Biochemist: The residue that stands out at this site is the aspartate in the Asp-Thr-Gly motif typical of aspartyl proteases. Our target is one such protease, or perhaps one domain of it, from Mangrovibacterium.

The target reads: MKKLFRKTIELPLEIVELEEHNFHLMLKSRLWNGDQAWWIVDTGASKTVFDCNQEQYFSLVQSTSRQKYQSAGINEGMVDTKVGNIAKIQFGQVKIRNLKVALIDLKHVNEIYQRYHNKQVAGLLGSDVLANYGCQIDYLAKSIRFQTKPILR

The starting design, a 66-residue minibinder, reads: EKDDSFDDLKEKFKKYAKDYMSMYEKLKKEAKNDDDKKDPYFSAKELLDAIERVIKLFLQLAAALQ

Predicted starting complex, target first:
Amino acid sequence: MKKLFRKTIELPLEIVELEEHNFHLMLKSRLWNGDQAWWIVDTGASKTVFDCNQEQYFSLVQSTSRQKYQSAGINEGMVDTKVGNIAKIQFGQVKIRNLKVALIDLKHVNEIYQRYHNKQVAGLLGSDVLANYGCQIDYLAKSIRFQTKPILR
Amino acid sequence: EKDDSFDDLKEKFKKYAKDYMSMYEKLKKEAKNDDDKKDPYFSAKELLDAIERVIKLFLQLAAALQ
């Protein structure tokens, strides 16, 4: 019997323990210019989130709705929830192109991660990526496996 | 800002959580007004879900610093 074999890659996960039994899974990527960016792996997020303050890595996606929103942080009750496009994200040999992301202000999250874990966070890596690439999270090996292409679906 | 009175961080976290909740409620109101329009990439409900995940992340981080 012949099995369909998929190419996979295995990448290290850093498991950050926030408190007893609370873990964040951190995964490093490279963006378009080779810059490294950390992701919090979030299987509960249906869509990937990117930090709206890191403007060099995304372009805004035009909306046909009334987009008179100003790009304001969290202050003064102004809300600017936008969709961005990340032209390229690379996890090892896996290249993800033109990923649509929810742009949300992650300044305060980054303050914590920079201060206590010495990491700059790109955002939350959601099921739109994880499911599409058939990801397998291995807590024992502290790794995540990606299919190199979204195959069979 | 300053380094790190634990109480100062708690105060900041309460403010940030309030700001994120305000953002969520505003987007929820706008989503009701735009139900007839289609965004080819993200629905308003998907954006609300994304904000909720960030709120949960932030609260987990705040609790870890308590």

How do the two fit together?

Structural biologist: Every structure here is a prediction, and every verdict on binding is drawn from those predictions, with nothing measured. The binder has two helices joined by a loop. Its first helix runs along a target helix carrying His108 and Ile112, its loop lies against the strand around target Lys100, and its second helix passes that aspartate, Asp42. Each variant is compared with the best design so far.

Biochemist: What does A63I do, near the end of the second helix?

Structural biologist: The score is about level, so we keep the starting design. Alanine only grazes target Glu19, and isoleucine does the same. A larger nonpolar group presumably has little to offer a carboxylate.

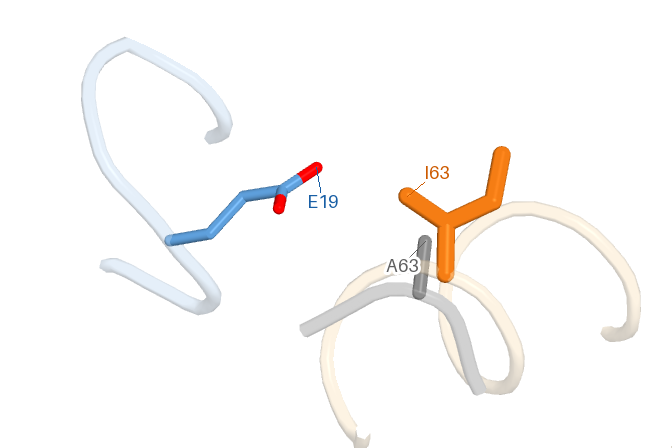
A63I beside target Glu19, with the old side chain in gray, the new one in orange and the target's residues in blue. In every panel, a dashed line is a polar contact in that particular model; the text goes by what most predictions agree on, which may be fewer bonds.

Biochemist: And R53Y, in the middle of that helix?

Structural biologist: That variant is far less likely to bind, by the model. Binder Arg53 forms a salt bridge with target Asp42 and lies against Gly44 and Ala45. With tyrosine, the prediction finds no reliable placement for the binder, so I can't describe new contacts. Losing the positive partner for the aspartate is a plausible cause.

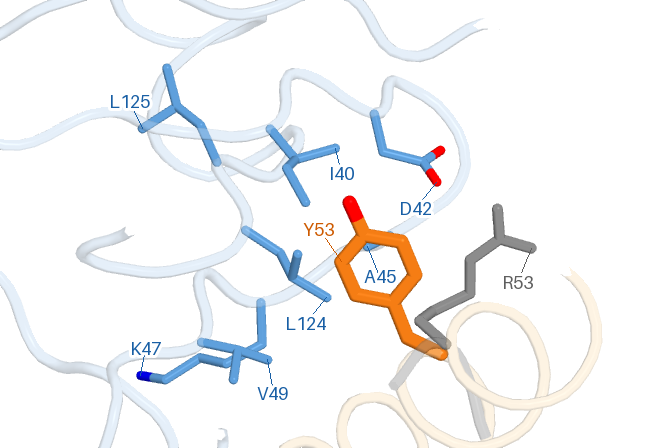
R53Y with target Ile40, Asp42, Ala45, Lys47 and Val49 among the surrounding residues.

Biochemist: How about P40G, in the loop?

Structural biologist: It is superior by the score and becomes the best design so far. Neither proline nor glycine keeps a consistent hold on the target, so the contacts don't explain it. Glycine allows backbone angles that proline forbids, which might help the neighboring binder residues Tyr41 and Phe42 settle.

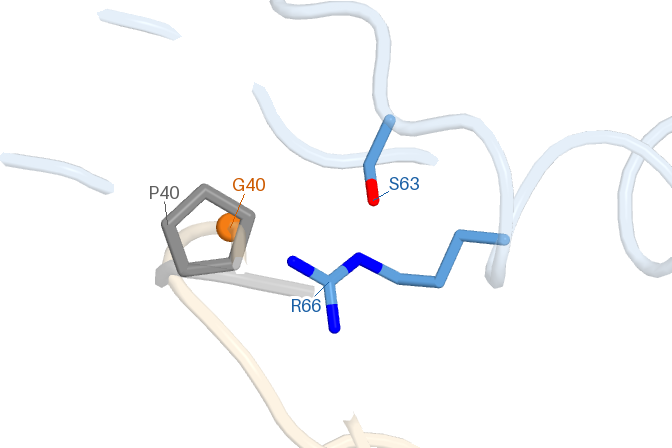
P40G with target Ser63 and Arg66.

Biochemist: With Gly40 carried forward, what comes of F42Q in the same loop?

Structural biologist: The modelled interaction gets weaker. Binder Phe42 nestles among target Lys47, Val83, Lys100, Val101 and Ala102, whereas glutamine finds no lasting partner. Binder Tyr41 also leaves target Val61, and Ser5 loses a hydrogen bond to target Arg115, though binder Leu27 and Leu47 pick up contacts. I infer that this patch of small nonpolar residues and lysine stems suits a nonpolar ring better than an amide.

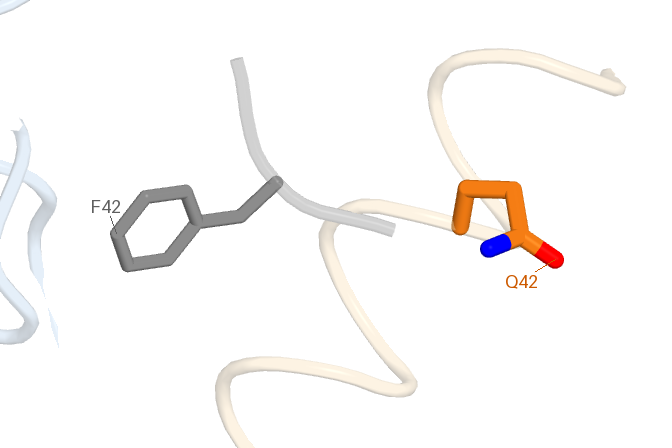
F42Q, with the old binder laid onto the new pose and no target residue near enough to draw.

Biochemist: What about F6R, at the start of the first helix?

Structural biologist: It performs about the same in silico and isn't adopted. The phenylalanine rests against target Tyr116, while arginine has no regular contact. That pairing of rings at the edge of the interface seems dispensable.

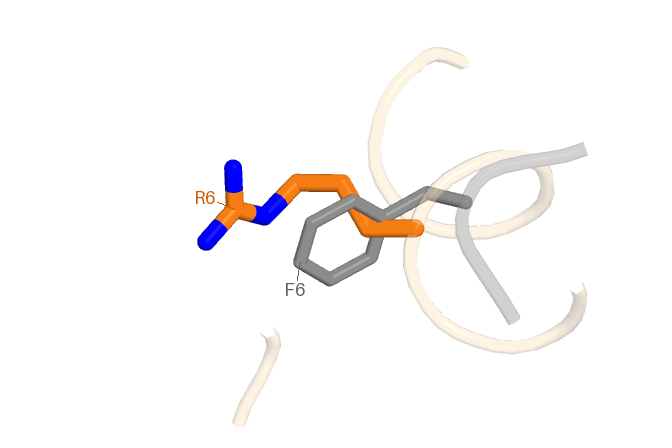
F6R, with the old binder superposed on the new pose and no target residue in drawing range.

Biochemist: Suppose L9V and Q60N come together, one in each helix.

Structural biologist: The pair is expected to reduce affinity. Binder Leu9 touches target Glu111 and Ile112, but valine reaches only Ile112. Binder Gln60 hydrogen-bonds to target His24, while asparagine merely brushes His24 and Asn22. The bond from binder Ser5 to target Arg115 goes too, and one appears between binder Asp39 and target Thr64. Both new side chains are a carbon shorter and may lack reach, but I can't divide the blame.

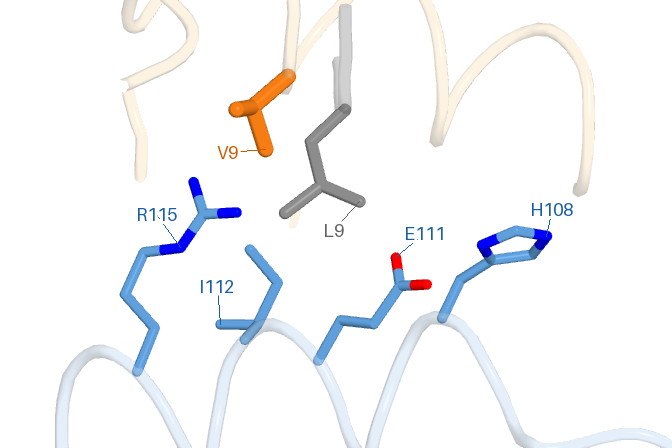
L9V with target His108, Glu111, Ile112 and Arg115.

Biochemist: And L27M with L61V, again one in each helix?

Structural biologist: The model finds binding about as likely as before, so neither is kept. Methionine takes over the leucine's contact with target Tyr69. Binder Leu61 sits against target Leu18 and Val109, whereas valine only skims Ile112. Binder Leu9 and Leu65 also come away from Ile112, and Ser5 from Arg115. The contacts don't explain why those losses cost so little.

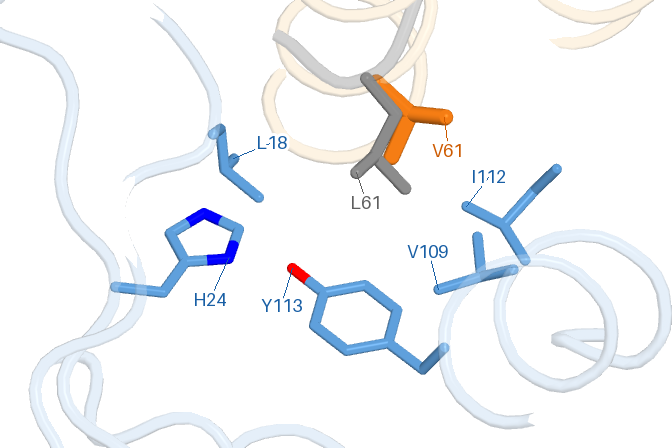
L61V with target Leu18, His24, Val109, Ile112 and Tyr113.

Biochemist: What happens with D49E and I51P, both in the second helix?

Structural biologist: That variant underperforms badly in silico. Glutamate gains a hydrogen bond to target Ser46, which the aspartate hardly reaches. Proline meets target Met78 and Ile104, where isoleucine meets Thr81. Binder Leu65 finds target Tyr116, but binder Glu46 loses its salt bridge to target Lys47, and Ser5 its bond to Arg115. Proline lacks the backbone amide hydrogen a helix needs, so I suspect it, though neither replacement is tested alone.

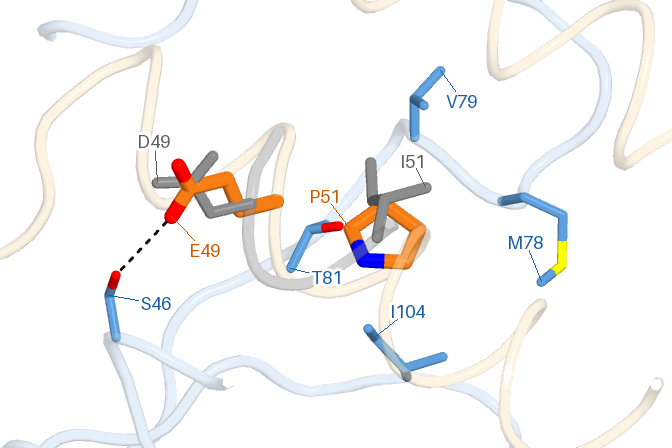
I51P and D49E with target Ser46, Met78, Val79, Thr81 and Ile104.

Biochemist: How does M23I fare, in the first helix?

Structural biologist: The modelled interaction gets stronger, and this is now the best design so far. Methionine leans on target Val79, while isoleucine lies in light contact with Tyr69, Ser71, Asp80 and Thr81. Such faint contacts don't account for the gain. A shorter, less flexible side chain may be easier to accommodate beside this stretch of the target.

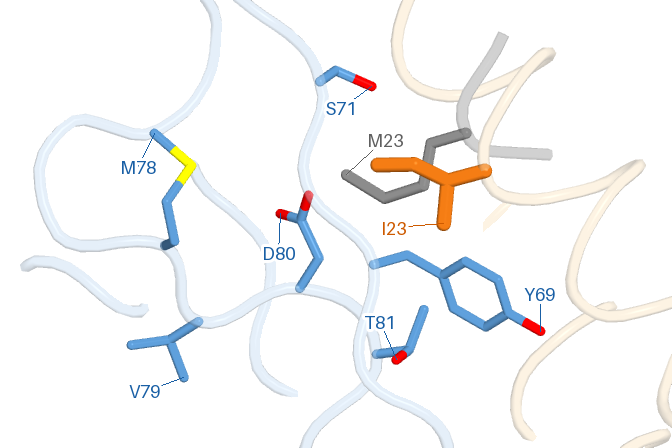
M23I with target Tyr69, Ser71, Val79, Asp80 and Thr81 among its neighbors.

Biochemist: With Gly40 and Ile23 in place, what does D19K do, a helical turn earlier?

Structural biologist: Predicted affinity is essentially unchanged, so Asp19 stays. The aspartate just grazes target Ile74, and lysine forms a salt bridge with target Asp80. Binder Tyr16 also gains a hydrogen bond to target Lys107, and Val54 a contact with Leu106. An exposed ion pair may only just repay the cost of shedding water and ordering a long side chain.

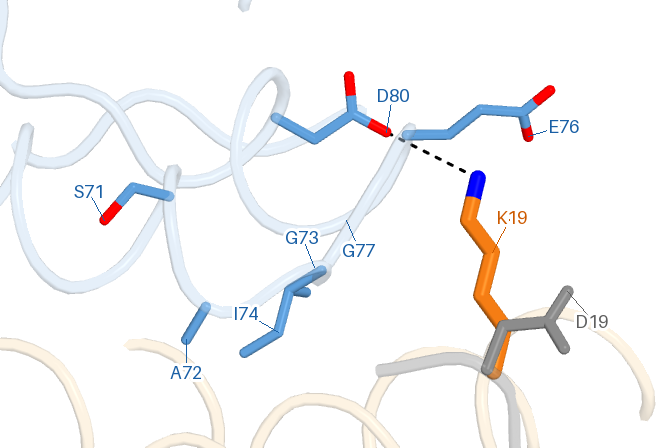
D19K with target Ser71, Ile74, Glu76 and Asp80 among the residues drawn.

Biochemist: And K12R, further back along that helix?

Structural biologist: It is inferior by the score. Binder Lys12 lies along target His108, whereas arginine makes a salt bridge with Glu111. Meanwhile binder Leu9 loses His108, and Tyr16 leaves target Asp105 to hydrogen-bond with His108. The charge is conserved, but the bulkier group seems to rearrange its neighbors at a cost the new bridge doesn't cover.

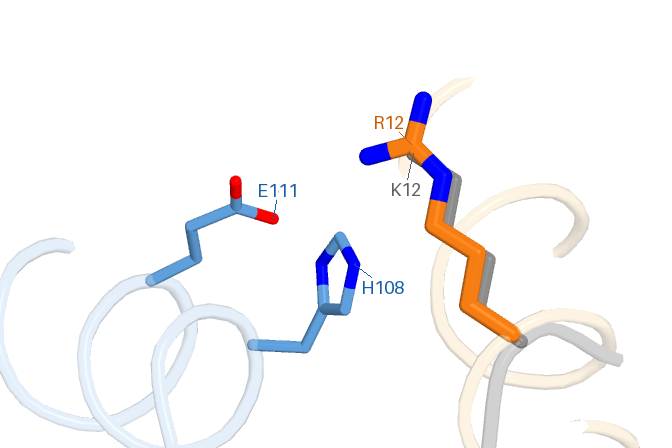
K12R with target His108 and Glu111.

Biochemist: What of K26I in the first helix together with Q60L in the second?

Structural biologist: Together they are expected to reduce affinity sharply. Isoleucine reaches target Tyr69, where the lysine has no stable partner. Binder Gln60 here touches target Leu18 and hydrogen-bonds to Asn22 and His24. Leucine stays against those last two but cannot bond to them. Binder Tyr16 again trades Asp105 for His108, and Val54 takes over from Phe58 against target Leu106. Leaving polar groups unpaired could be costly, although Ile26 may share the responsibility.

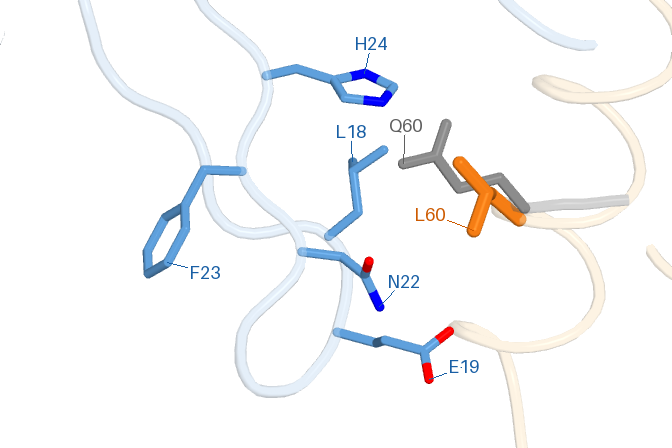
Q60L with target Leu18, Glu19, Asn22, Phe23 and His24.

Biochemist: How does R53S turn out?

Structural biologist: The modelled interaction gets much weaker. Serine keeps the arginine's contact with target Ala45 but loses Gly44 and the salt bridge to Asp42. Binder Tyr16 and Tyr20 both lose their hydrogen bonds to target Asp105, while Tyr16 turns to His108 and binder Asp49 meets target Ser46. Since small serine fails as well as large tyrosine, crowding alone is an unlikely explanation.

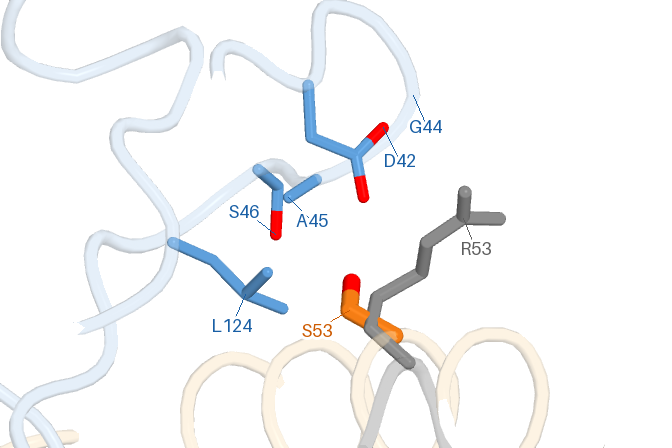
R53S with target Asp42, Gly44, Ala45, Ser46 and Leu124.

Biochemist: Back in the loop, what about F42Y?

Structural biologist: By the model, it is much less likely to bind. Tyrosine keeps the phenylalanine's neighbors and even adds a hydrogen bond to the backbone of target Lys100, so the local contacts don't explain the drop. Farther off, binder Leu9 loses target His108, and Tyr16 moves from Asp105 to His108. The hydroxyl might nudge the whole binder out of position. With the glutamine result, it suggests that this patch dislikes a polar tip.

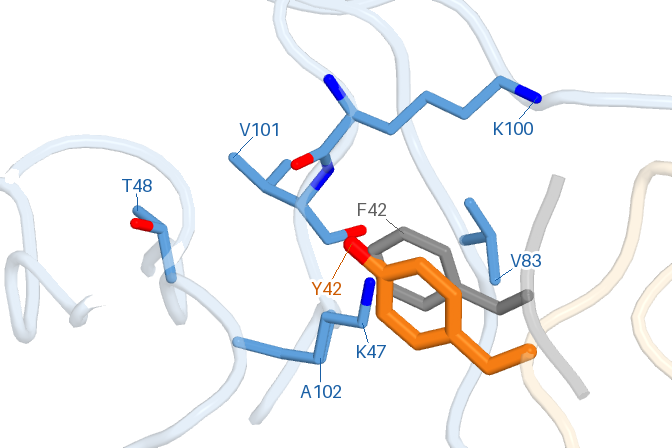
F42Y with target Lys47, Val83, Lys100, Val101 and Ala102 among its neighbors.

Biochemist: And D49K, on its own in the second helix?

Structural biologist: It underperforms in silico. Aspartate is only just in reach of target Ser46, and lysine has equally faint contact with Ser46 and Gly44. Binder Leu61 also loses target Ile112. These changes explain little. A positive charge might sit poorly a turn from binder Arg53, or near target Lys47.

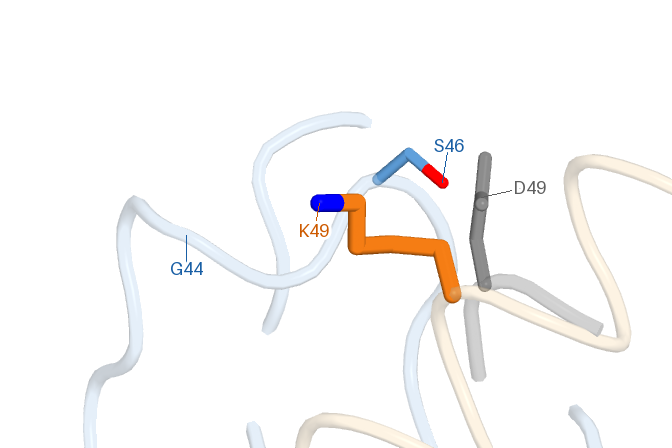
D49K with target Gly44 and Ser46.

Biochemist: What does the model make of R53I?

Structural biologist: It is far inferior by the score. Isoleucine preserves the arginine's contacts with target Gly44 and Ala45, and the only listed loss is the salt bridge to Asp42. That is the clearest sign that a charge able to reach the aspartate is what matters, and it fits the tyrosine and serine results too.

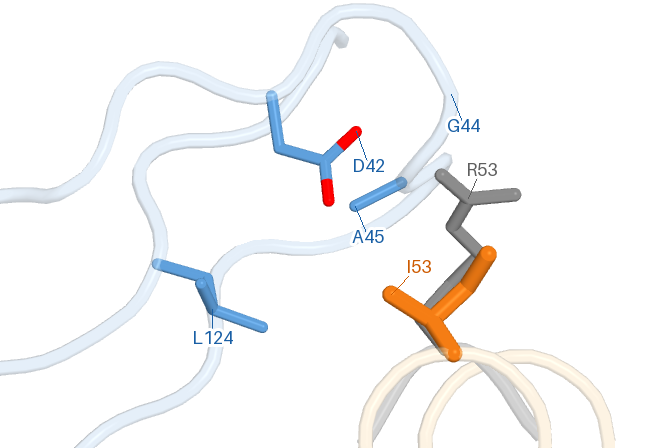
R53I with target Asp42, Gly44, Ala45 and Leu124.

Biochemist: How do L9F and A63R do as a pair, at opposite ends of the chain?

Structural biologist: They are expected to enhance affinity, and both enter the best design so far. Binder Leu9 here touches target His108 and Ile112, while phenylalanine spreads across Glu111, Ile112, Arg115 and Tyr116. Arg63 forms a salt bridge with target Glu19, which alanine scarcely meets. Binder Ser5 also bonds to Tyr116, Lys12 pairs with Glu111 and Val54 reaches Leu106, although Leu61 loses Ile112. Broader coverage of the target helix and the matching charge could each help, and I can't credit either alone.

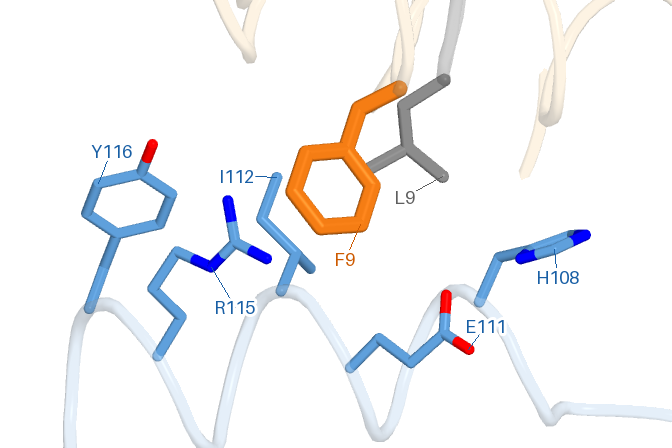
L9F with target His108, Glu111, Ile112, Arg115 and Tyr116.

Biochemist: On that background, what does K45E do, near the start of the second helix?

Structural biologist: The variant is far less likely to bind, by the model, and is dropped. Neither lysine nor glutamate engages the target consistently, so no direct contact explains it. Binder Asp34 gains a salt bridge with target Lys68, but binder Ser5, Lys12 and Tyr16 lose their polar links to target Tyr116, Glu111 and Asp105, respectively. Reversing the charge may disturb the binder's own structure or its placement.

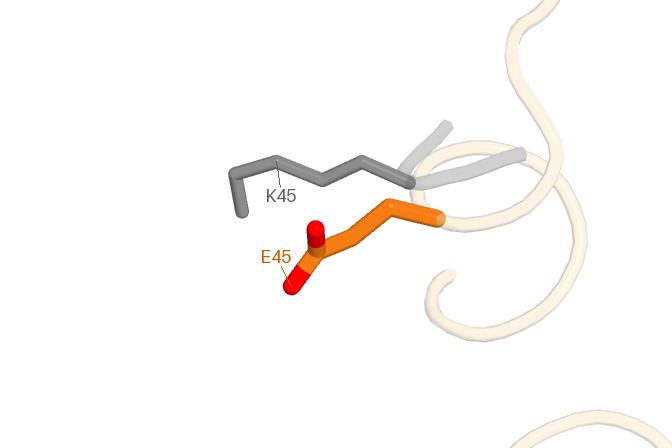
K45E, with no target residue close enough to be shown.

Biochemist: Which design comes out best overall?

Structural biologist: The one carrying P40G, M23I, L9F and A63R. It is far superior to the start by the score, and its interface is predicted with confidence.

Its sequence is: EKDDSFDDFKEKFKKYAKDYMSIYEKLKKEAKNDDDKKDGYFSAKELLDAIERVIKLFLQLARALQ

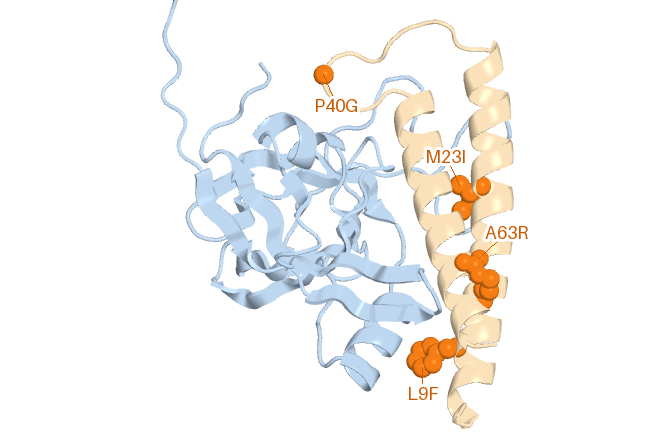
The whole final complex, with the target in pale blue, the binder in pale orange and the side chains that differ from the start as orange spheres.

Biochemist: So what does this target want from a binder?

Structural biologist: The predictions most clearly favor a long, positive side chain at binder position 53, reaching target Asp42, and a nonpolar ring at binder position 42, in the patch around target Val83 and Ala102. They also favor glycine at binder position 40 and isoleucine at 23, for reasons the contacts leave open. From paired replacements, and so less certainly, they favor phenylalanine at 9 against the target helix, arginine at 63 opposite Glu19, and glutamine at 60 bonding to Asn22 and His24.

In the final model, binder Phe13, Val54, Leu57 and Phe58 cover a nonpolar surface that includes target Ile40, Leu106, Val109 and Ile112. Binder Tyr16 and Tyr20 bond to target Asp105, and Glu46 pairs with target Lys47, though none of these positions is itself varied.

The predictions argue against uncharged residues at binder position 53, polar tips at 42, arginine at 12, glutamate at 45, lysine at 49 and probably proline within the second helix. Nor do they reward every new salt bridge or hydrogen bond: they favor keeping the existing fit intact, above all around the target's aspartate.